The target was protein phosphatase 2, regulatory subunit B', beta, from Bilateria.

Target sequence, possibly a single domain: QVMFLGEVEEVLDVIEPTQFVKIQEPLFKQISRCVASPHFQVAERALYYWNNEYILSLIEENSNVILPIMFGNLYKMSKEHWNQTILGLIFNVMKTMMDMNCELFGELTESYNNERQREKKKEEEREELWKKLEDLELKNSQNNILVK

Starting antibody Fv, with the heavy (H:) and light (L:) chains each numbered sequentially: VH: DVQLQESGPSLVKPSQTLSLTCSVTGDSVTSGDWSWIRKFPGNRLEYMGYVSSDGRTYYNPSLKSRISITRDTSKNQYYLDLNSVTTEDTATYYCANLRKNYWGQGTLVTVSA VL: DIVLTQSPATLSVTPGNSVSLSCRASQSILFALHWYQQKSHESPRLLIKYADESMSGIPSRFSGSGSGTDFTLSINSVETEDFGMYFCQQNFGLIPTFGGGTKLEIK

Computed backbone of the complex, before any changes:
């Protein structure tokens, strides 16, 4: 997989912008999955695409398409990540995205932060519901003993 | 439940090597990044360095020539070696995993002739 | 290296009043800023992660805000158990760093 990412970069180094537009969505969906990879070298190699000046220029020209595809896993990994070295690369990519398209980056950040807060609230409510059900089951067990 | 426990000498002479052990229970030292952090008498915290899940090490540049962090996965321990200590290395030393919010209780190491 | 500058160094407050603690980064760190409390003879206690996300069990009087280079920890209606040291910490860079700390003390 690391070798494949290297071979893809070689093709991208010489791709015409009009051809890039045709493949950018499936390509960056795959790169996004690689960023979330449990394999350190795969995630690291995928993040290094953002150090290539030509690829960066292609991304900048198509930031309205590419940034939404990439942001979700970058945001998730930035808050849940298991390795500080990869975290550093993730944050640098995110800063590059912000510099490239500040308004879209802000909108994506706000959208994903709101979803994260909603998921935390739903999880807390679910845990409270389970505690209530456990208390009810205990009361039912005590009542069954008394009735029996 | 995860516990981190520092162990090692409380007194070290100048120019010697300070060696500490962190014993980890309830989680694996191969899971995540495992750190050494110290607090000086003036209540300043310094991040010293870490060993990553894959065994790579990363050190605070101010300590890079003197610090070594290693691990023993069979004992589920990781270690701090700080060479050529001076009285300025007197501090409370913590082992920690910041990403998982694990902290040891800290051990005071005094560097004194 | 990413330097975190905390101000003020010492903050004297009467219990019941509200305070704000400042942390400024030498470069943008997005939202990668965390706040710790440390009382005498205790390990640091994580209060707020990622600028504004309170940890479970932290009193609601603690809140965080900011992004980029300027961050604030707010304590509404300070209680006597809140006195101690407060540190900001960043994990944006390869090597995390701590700020110099703010001592919160009774006025």
């Amino acid at each position: 997989q690391v070798m494949f990412l290297g071979e893809v970069e070689e093709v991208l180094d010489v791709i015409e912008p009009t051809q890039f537009v045709k493949i950018q969505e499936p390509l960056f969906k795959q790169i996004s999955r690689c960023v979330a990879s449990p394999h350190f070298q795969v995630a690291e190699r995928a993040l290094y695409y953002w150090n290539n000046e030509y690829i960066l220029s292609l991304i900048e020209e198509n930031s309205n398409v590419i940034l939404p595809i990439m942001f979700g896993n970058l945001y998730k990994m930035s808050k849940e990540h298991w390795n500080q070295t990869i975290l550093g690369l993730i944050f640098n990519v995110m800063k590059t995205m912000m510099d490239m398209n500040c308004e879209l980056f802000g909108e994506l950040t706000e959208s994903y932060n709101n979803e994260r807060q909603r998921e935390k609230k739903k999880e807390e409510e679910r845990e409270e519901l389970w505690k209530k059900l456990e208390d009810l089951e205990l009361k039912n067990s005590q009542n069954n003993i008394l009735v029996k | 439940d995860v516990q981190l426990q520092e162990s090692g000498p409380s007194l070290v002479k100048p120019s010697q090597t300070l060696s500490l052990t962190c014993s980890v229970t309830g989680d694996s030292v191969t899971s995540g990044d495992w750190s050494w952090i110290r607090k000086f008498p003036g209540n300043r915290l310094e991040y010293m360095g870490y060993v990553s899940s894959d065994g790579r090490t990363y050190y605070n540049p101010s300590l890079k020539s003197r610090i070594s962090i290693t691990r023993d996965t069979s004992k589920n321990q990781y270690y701090l070696d700080l060479n050529s200590v001076t009285t300025e290395d007197t501090a409370t030393y913590y082992c920690a995993n910041l990403r998982k919010n694990y902290w040891g209780q800290g051990t005071l190491v005094t560097v004194s002739a | 290296d990413i330097v975190l500058t905390q101000s003020p160094a010492t903050l004297s407050v009467t219990p019941g009043n509200s305070v704000s603690l400042s942390c400024r980064a030498s470069q943008s760190i997005l939202f990668a800023l965390h706040w710790y409390q440390q009382k005498s003879h205790e390990s640091p206690r994580l209060l707020i992660k990622y600028a504004d996300e309170s940890m479970s069990g932290i009193p609601s009087r603690f809140s965080g805000s900011g992004s980029g280079t300027d961050f604030t920890l707010s304590i509404n209606s300070v209680e006597t158990e809140d006195f101690g040291m407060y540190f900001c910490q960043q994990n944006f860079g390869l090597i995390p760093t701590f700020g110099g700390g703010t001592k919160l003390e009774i006025k």

All structures and effects on binding described here are computed predictions and may be mistaken.

The first trial, H:Y58L/L:Y50V, was predicted to be tolerated, finishing about level with the starting design. In CDR-H2, H:Y58 had packed against target T85 and hydrogen-bonded to it, whereas leucine made no consistent contact. In CDR-L2, valine still lay against target K79 but lacked the hydroxyl for the hydrogen bond from L:Y50 to the target S78 backbone. The salt bridge from L:E53 to target K79 also disappeared. A new hydrogen bond from H:Y50 to target T85 may have offset these losses. The starting design remained the running best.

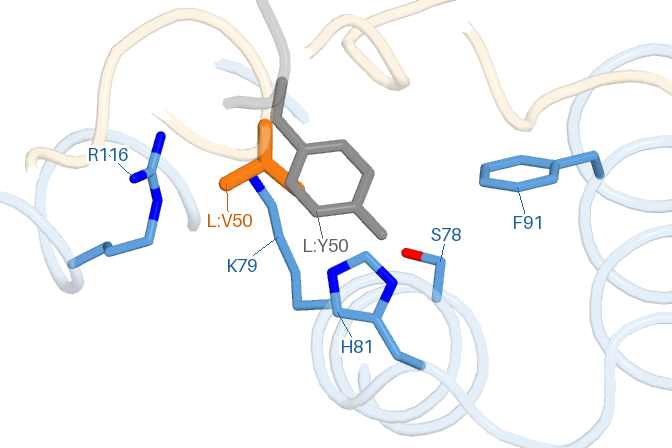
L:Y50V near target S78 and K79, with the old side chain in gray, the new one in orange and target residues in blue. Dashes in these pictures mark polar contacts in a single prediction; only those that persist from model to model count as bonds in the text.

L:L30P/L:F31W came out behind in the prediction. These CDR-L1 positions had covered a largely hydrophobic patch, L:L30 against target M94 and M98, and L:F31 against target Y75, K79 and M94. The variant could not be placed reliably, so its contacts were unknown. Proline may have distorted the loop, or tryptophan may have been too bulky.

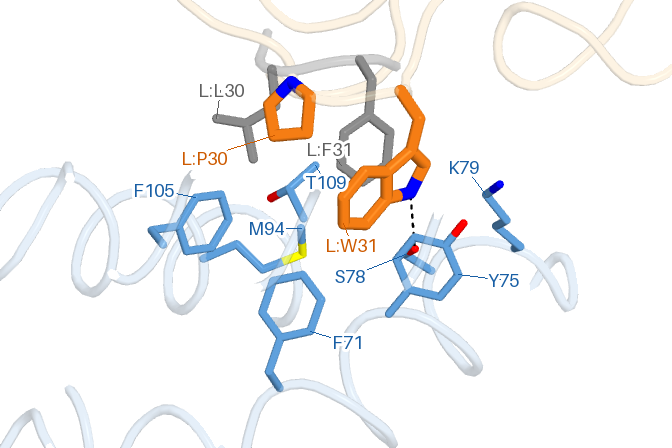
L:L30P/L:F31W near target Y75, K79 and M94.

In CDR-L3, L:N91M/L:F92Y was predicted to be damaging. L:N91 had made a backbone hydrogen bond with target Q84, and L:F92 had rested on target F91 and K95. No dependable binding geometry emerged. Methionine could in principle keep a backbone bond, so an altered loop shape or a poorly accommodated tyrosine hydroxyl were possible causes.

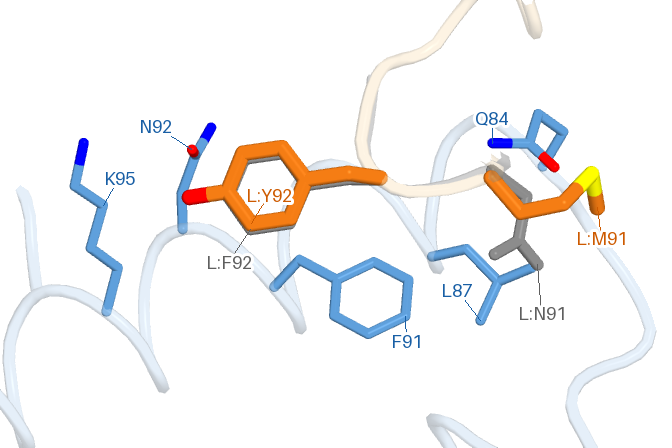
L:N91M/L:F92Y, overlaid on the earlier design's pose, near target Q84, F91 and K95.

The prediction put H:D54W/L:F31R far behind. H:D54 in CDR-H2 had only grazed target F40, while L:F31 lay against target Y75, K79 and M94. The variant's position was uncertain. Arginine would bring positive charge to a greasy patch beside a lysine, a plausible mismatch, although the bulky tryptophan could also have contributed.

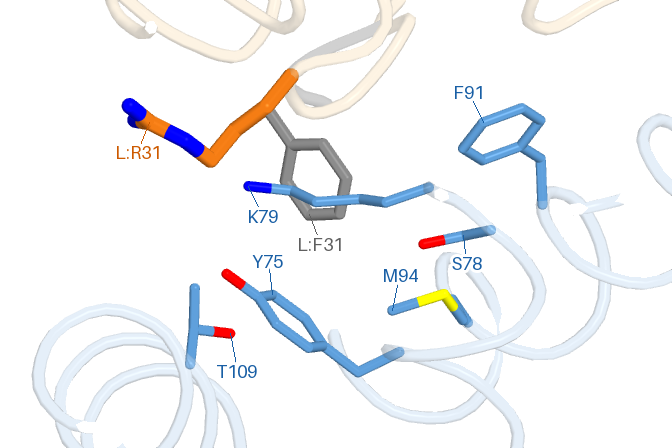
L:F31R, overlaid on the earlier design's pose, near target Y75, K79 and M94.

H:G32R/L:P96V also came out behind in the prediction. H:G32 in CDR-H1 had lightly brushed target W82, and L:P96 in CDR-L3 had packed against target Q84. Arginine might not fit where glycine had sat, but without a reliable model of the complex neither substitution could be singled out.

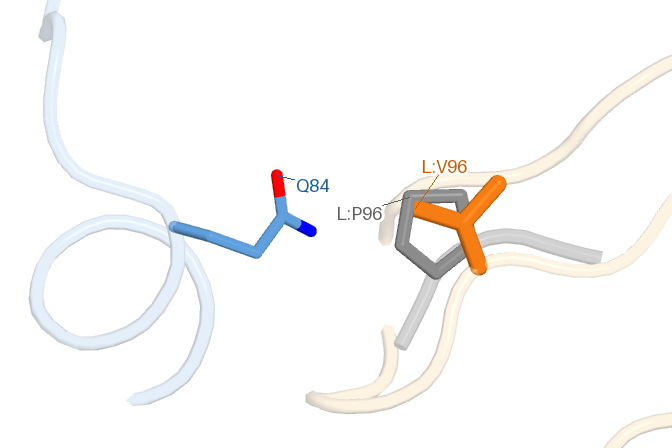
L:P96V beside target Q84.

L:L94G/L:P96K was predicted to be damaging. The original CDR-L3 residues had contacted target T85 and Q84, respectively, and the variant had no well-defined placement. Glycine removed a packing side chain and lysine introduced a charge, and together they may have loosened the loop.

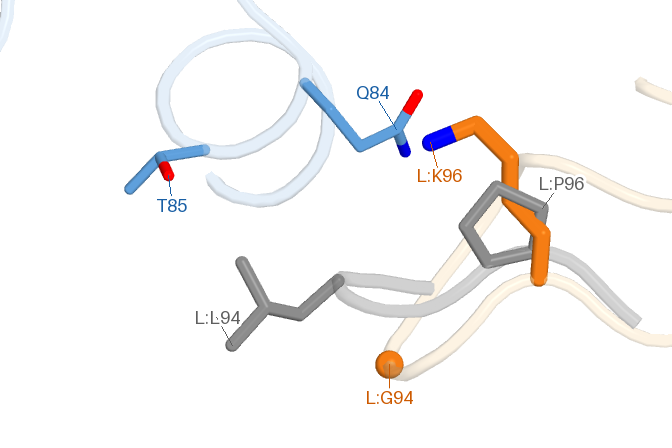
L:L94G/L:P96K, overlaid on the earlier design's pose, near target Q84 and T85.

With L:F92L/L:L94M, the design fell far behind in the prediction. The contacts of L:F92 with target F91 and K95, and of L:L94 with target T85, could not be followed in the uncertain model. Both replacements were hydrophobic, which suggested that shape mattered here, perhaps that of the flat ring at L:92.

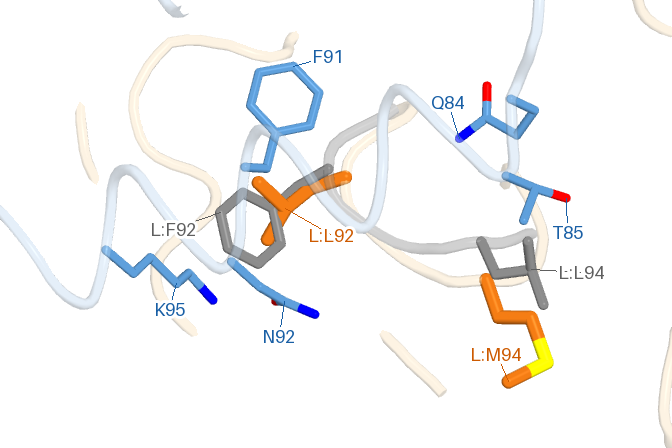
L:F92L/L:L94M near target T85, F91 and K95.

L:N91L/L:L94M was likewise predicted to be damaging. It altered the residues that had hydrogen-bonded through the backbone to target Q84 and packed against target T85, and left the docking unresolved. Both hydrophobic replacements of L:N91 had now appeared in losing pairs, consistent with a preference for a small polar residue, though neither was tested alone.

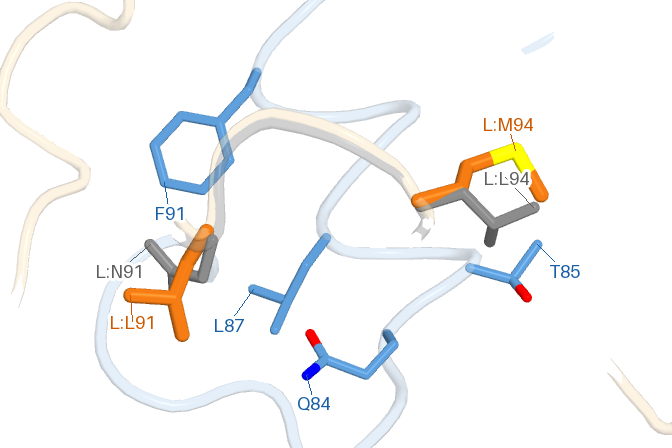
L:N91L/L:L94M near target Q84 and T85.

H:D33M/L:Y50E came out far behind in the prediction. H:D33 in CDR-H1 had touched target N83 and hydrogen-bonded to the target Q84 backbone, while L:Y50 engaged target S78 and K79. The new arrangement could not be established. Since valine at L:50 had been tolerated in the first pair, losing the carboxylate at H:33 or adding one near L:E53 seemed likelier causes than losing tyrosine itself.

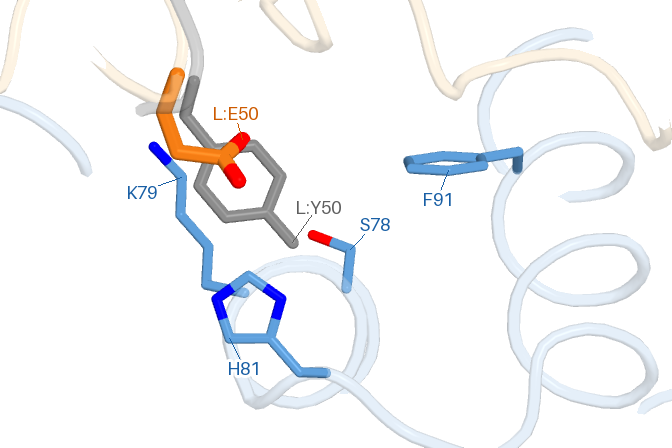
L:Y50E near target S78 and K79.

H:R99N/L:P96F came out far ahead in the prediction and became the running best. In CDR-H3, H:R99 had hydrogen-bonded to the backbone of target K79 and H81 and leaned on target L87. The shorter, neutral asparagine bonded instead to the target W82 backbone. Phenylalanine at L:96 kept the contact with target Q84. L:F31 gained contacts with target S78 and F91, while L:N91 and L:G93 lost their backbone bonds to target Q84. Removing a long cation near target K79 may have let the binder settle better, but the two substitutions were not separated.

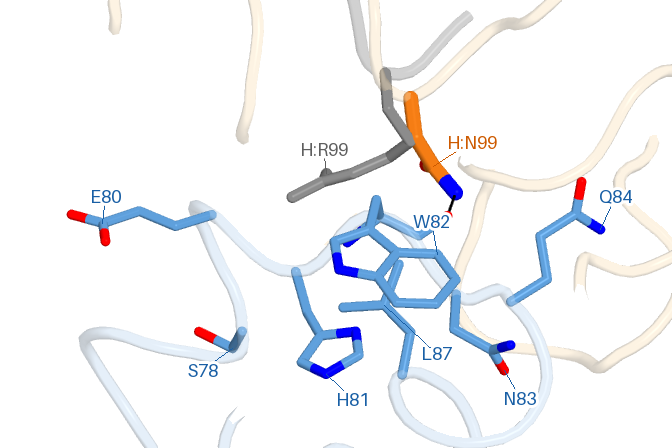
H:R99N near target H81, W82, Q84 and L87.

Added to this design, L:S54R/L:F96A was predicted to be advantageous and gave the new running best. L:S54 in CDR-L2 had only skimmed target K120 and L:F96 had packed against target Q84, yet neither replacement made a lasting contact. The gains lay elsewhere: H:N99 now packed against target W82 and hydrogen-bonded to target Q84, and L:N91 recovered its backbone bond to that glutamine. L:L94 lost a backbone bond to it, and L:F31 lost contact with target F91. The small alanine may have made room around target Q84, although a contribution from the arginine could not be excluded.

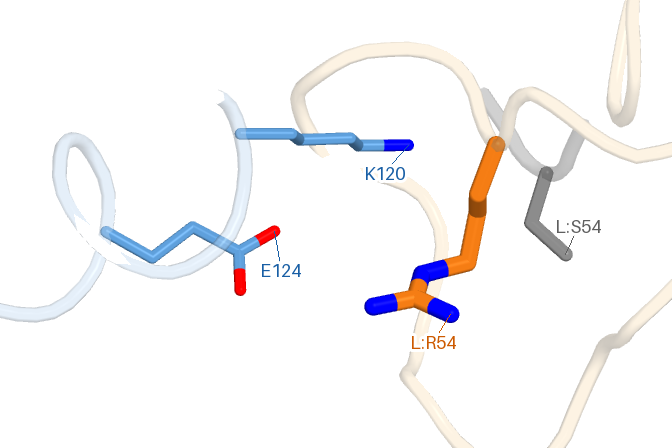
L:S54R near target K120 and E124.

H:S53A/L:L30H came out far behind the running best in the prediction. H:S53 in CDR-H2 had packed against target W82 and hydrogen-bonded to target N83, and L:L30 had contacted target M94 and M98. The variant's placement was unreliable. Losing the serine hydroxyl and setting a polar ring against methionines were both plausible costs.

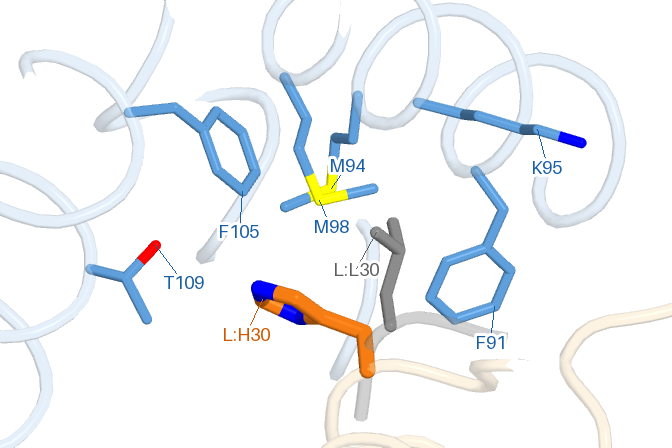
L:L30H near target M94 and M98.

L:Y50I/L:D52N was predicted to be damaging. Isoleucine stayed against target K79 but lost the hydrogen bond to the target S78 backbone. L:D52 in CDR-L2 had lightly touched target K79, N113 and Q117, and asparagine reached only Q117. H:D33 gained packing against target N83 and Q84, while L:L94 lost its packing against Q84. Given the earlier tolerance of valine at L:50, removing negative charge near target K79 may have been the greater cost.

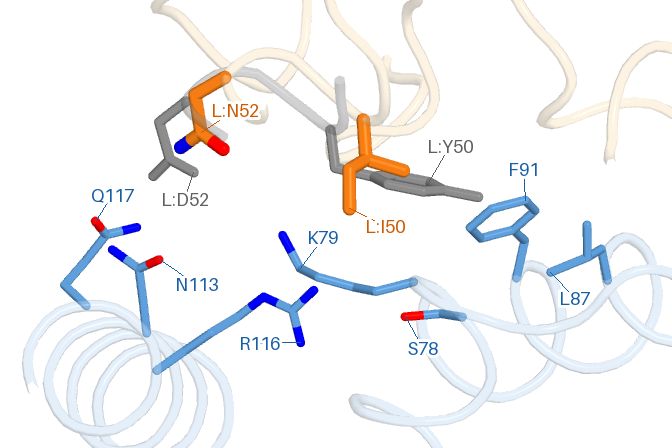
L:Y50I/L:D52N near target S78, K79, N113 and Q117.

The prediction also placed H:N99S/L:D52N behind. Serine made only glancing contact with target W82 and lost asparagine's hydrogen bonds to the W82 backbone and to target Q84, presumably because it was too short. L:N52 remained peripheral, near target N113 and Q117, and no longer touched K79. Because L:D52N also appeared in the preceding losing pair, the serine could not be held solely responsible.

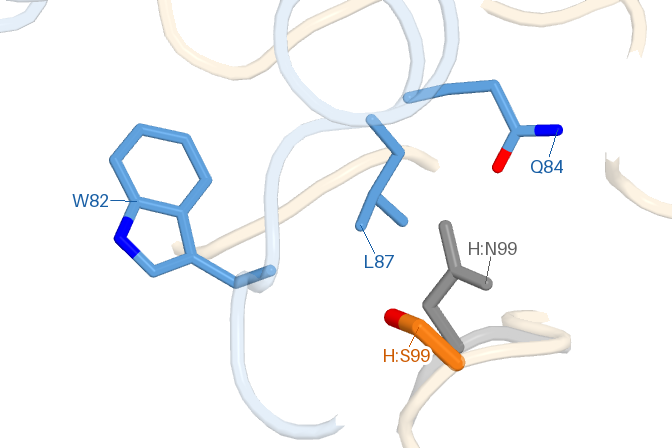
H:N99S near target W82 and Q84.

The overall best design carried H:R99N/L:S54R/L:P96A. It came out far ahead of the start in the prediction, with an interface modelled at moderate confidence.

Final sequence: VH: DVQLQESGPSLVKPSQTLSLTCSVTGDSVTSGDWSWIRKFPGNRLEYMGYVSSDGRTYYNPSLKSRISITRDTSKNQYYLDLNSVTTEDTATYYCANLNKNYWGQGTLVTVSA VL: DIVLTQSPATLSVTPGNSVSLSCRASQSILFALHWYQQKSHESPRLLIKYADERMSGIPSRFSGSGSGTDFTLSINSVETEDFGMYFCQQNFGLIATFGGGTKLEIK

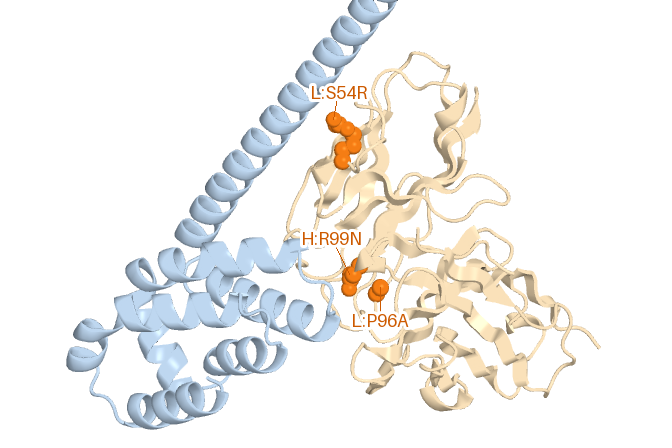
The whole final complex, with the target in pale blue, the binder in pale orange and side chains that differ from the start as orange spheres.

Overall, the predictions favored compact polar side chains facing target W82, N83 and Q84: aspartate at H:33, serine at H:53 and asparagine at H:99. Target Q84 was also held by backbone bonds from L:N91 and L:G93 and by packing from H:Y50 and L:L94, with a small residue nearby at L:96. The hydrophobic surface of target Y75, F91, M94 and M98 was matched by L:L30, L:F31, L:A32 and L:F92. Target K79 and R116 paired with the acidic L:E53, while L:Y50 engaged target S78 and K79 but appeared replaceable in one pairing. The predictions argued against polar or charged residues on the hydrophobic patch, losing the ring at L:92, removing the hydrogen-bonding groups facing target W82 to Q84, and neutralizing L:D52. Because every trial paired substitutions, each of these preferences remained an inference.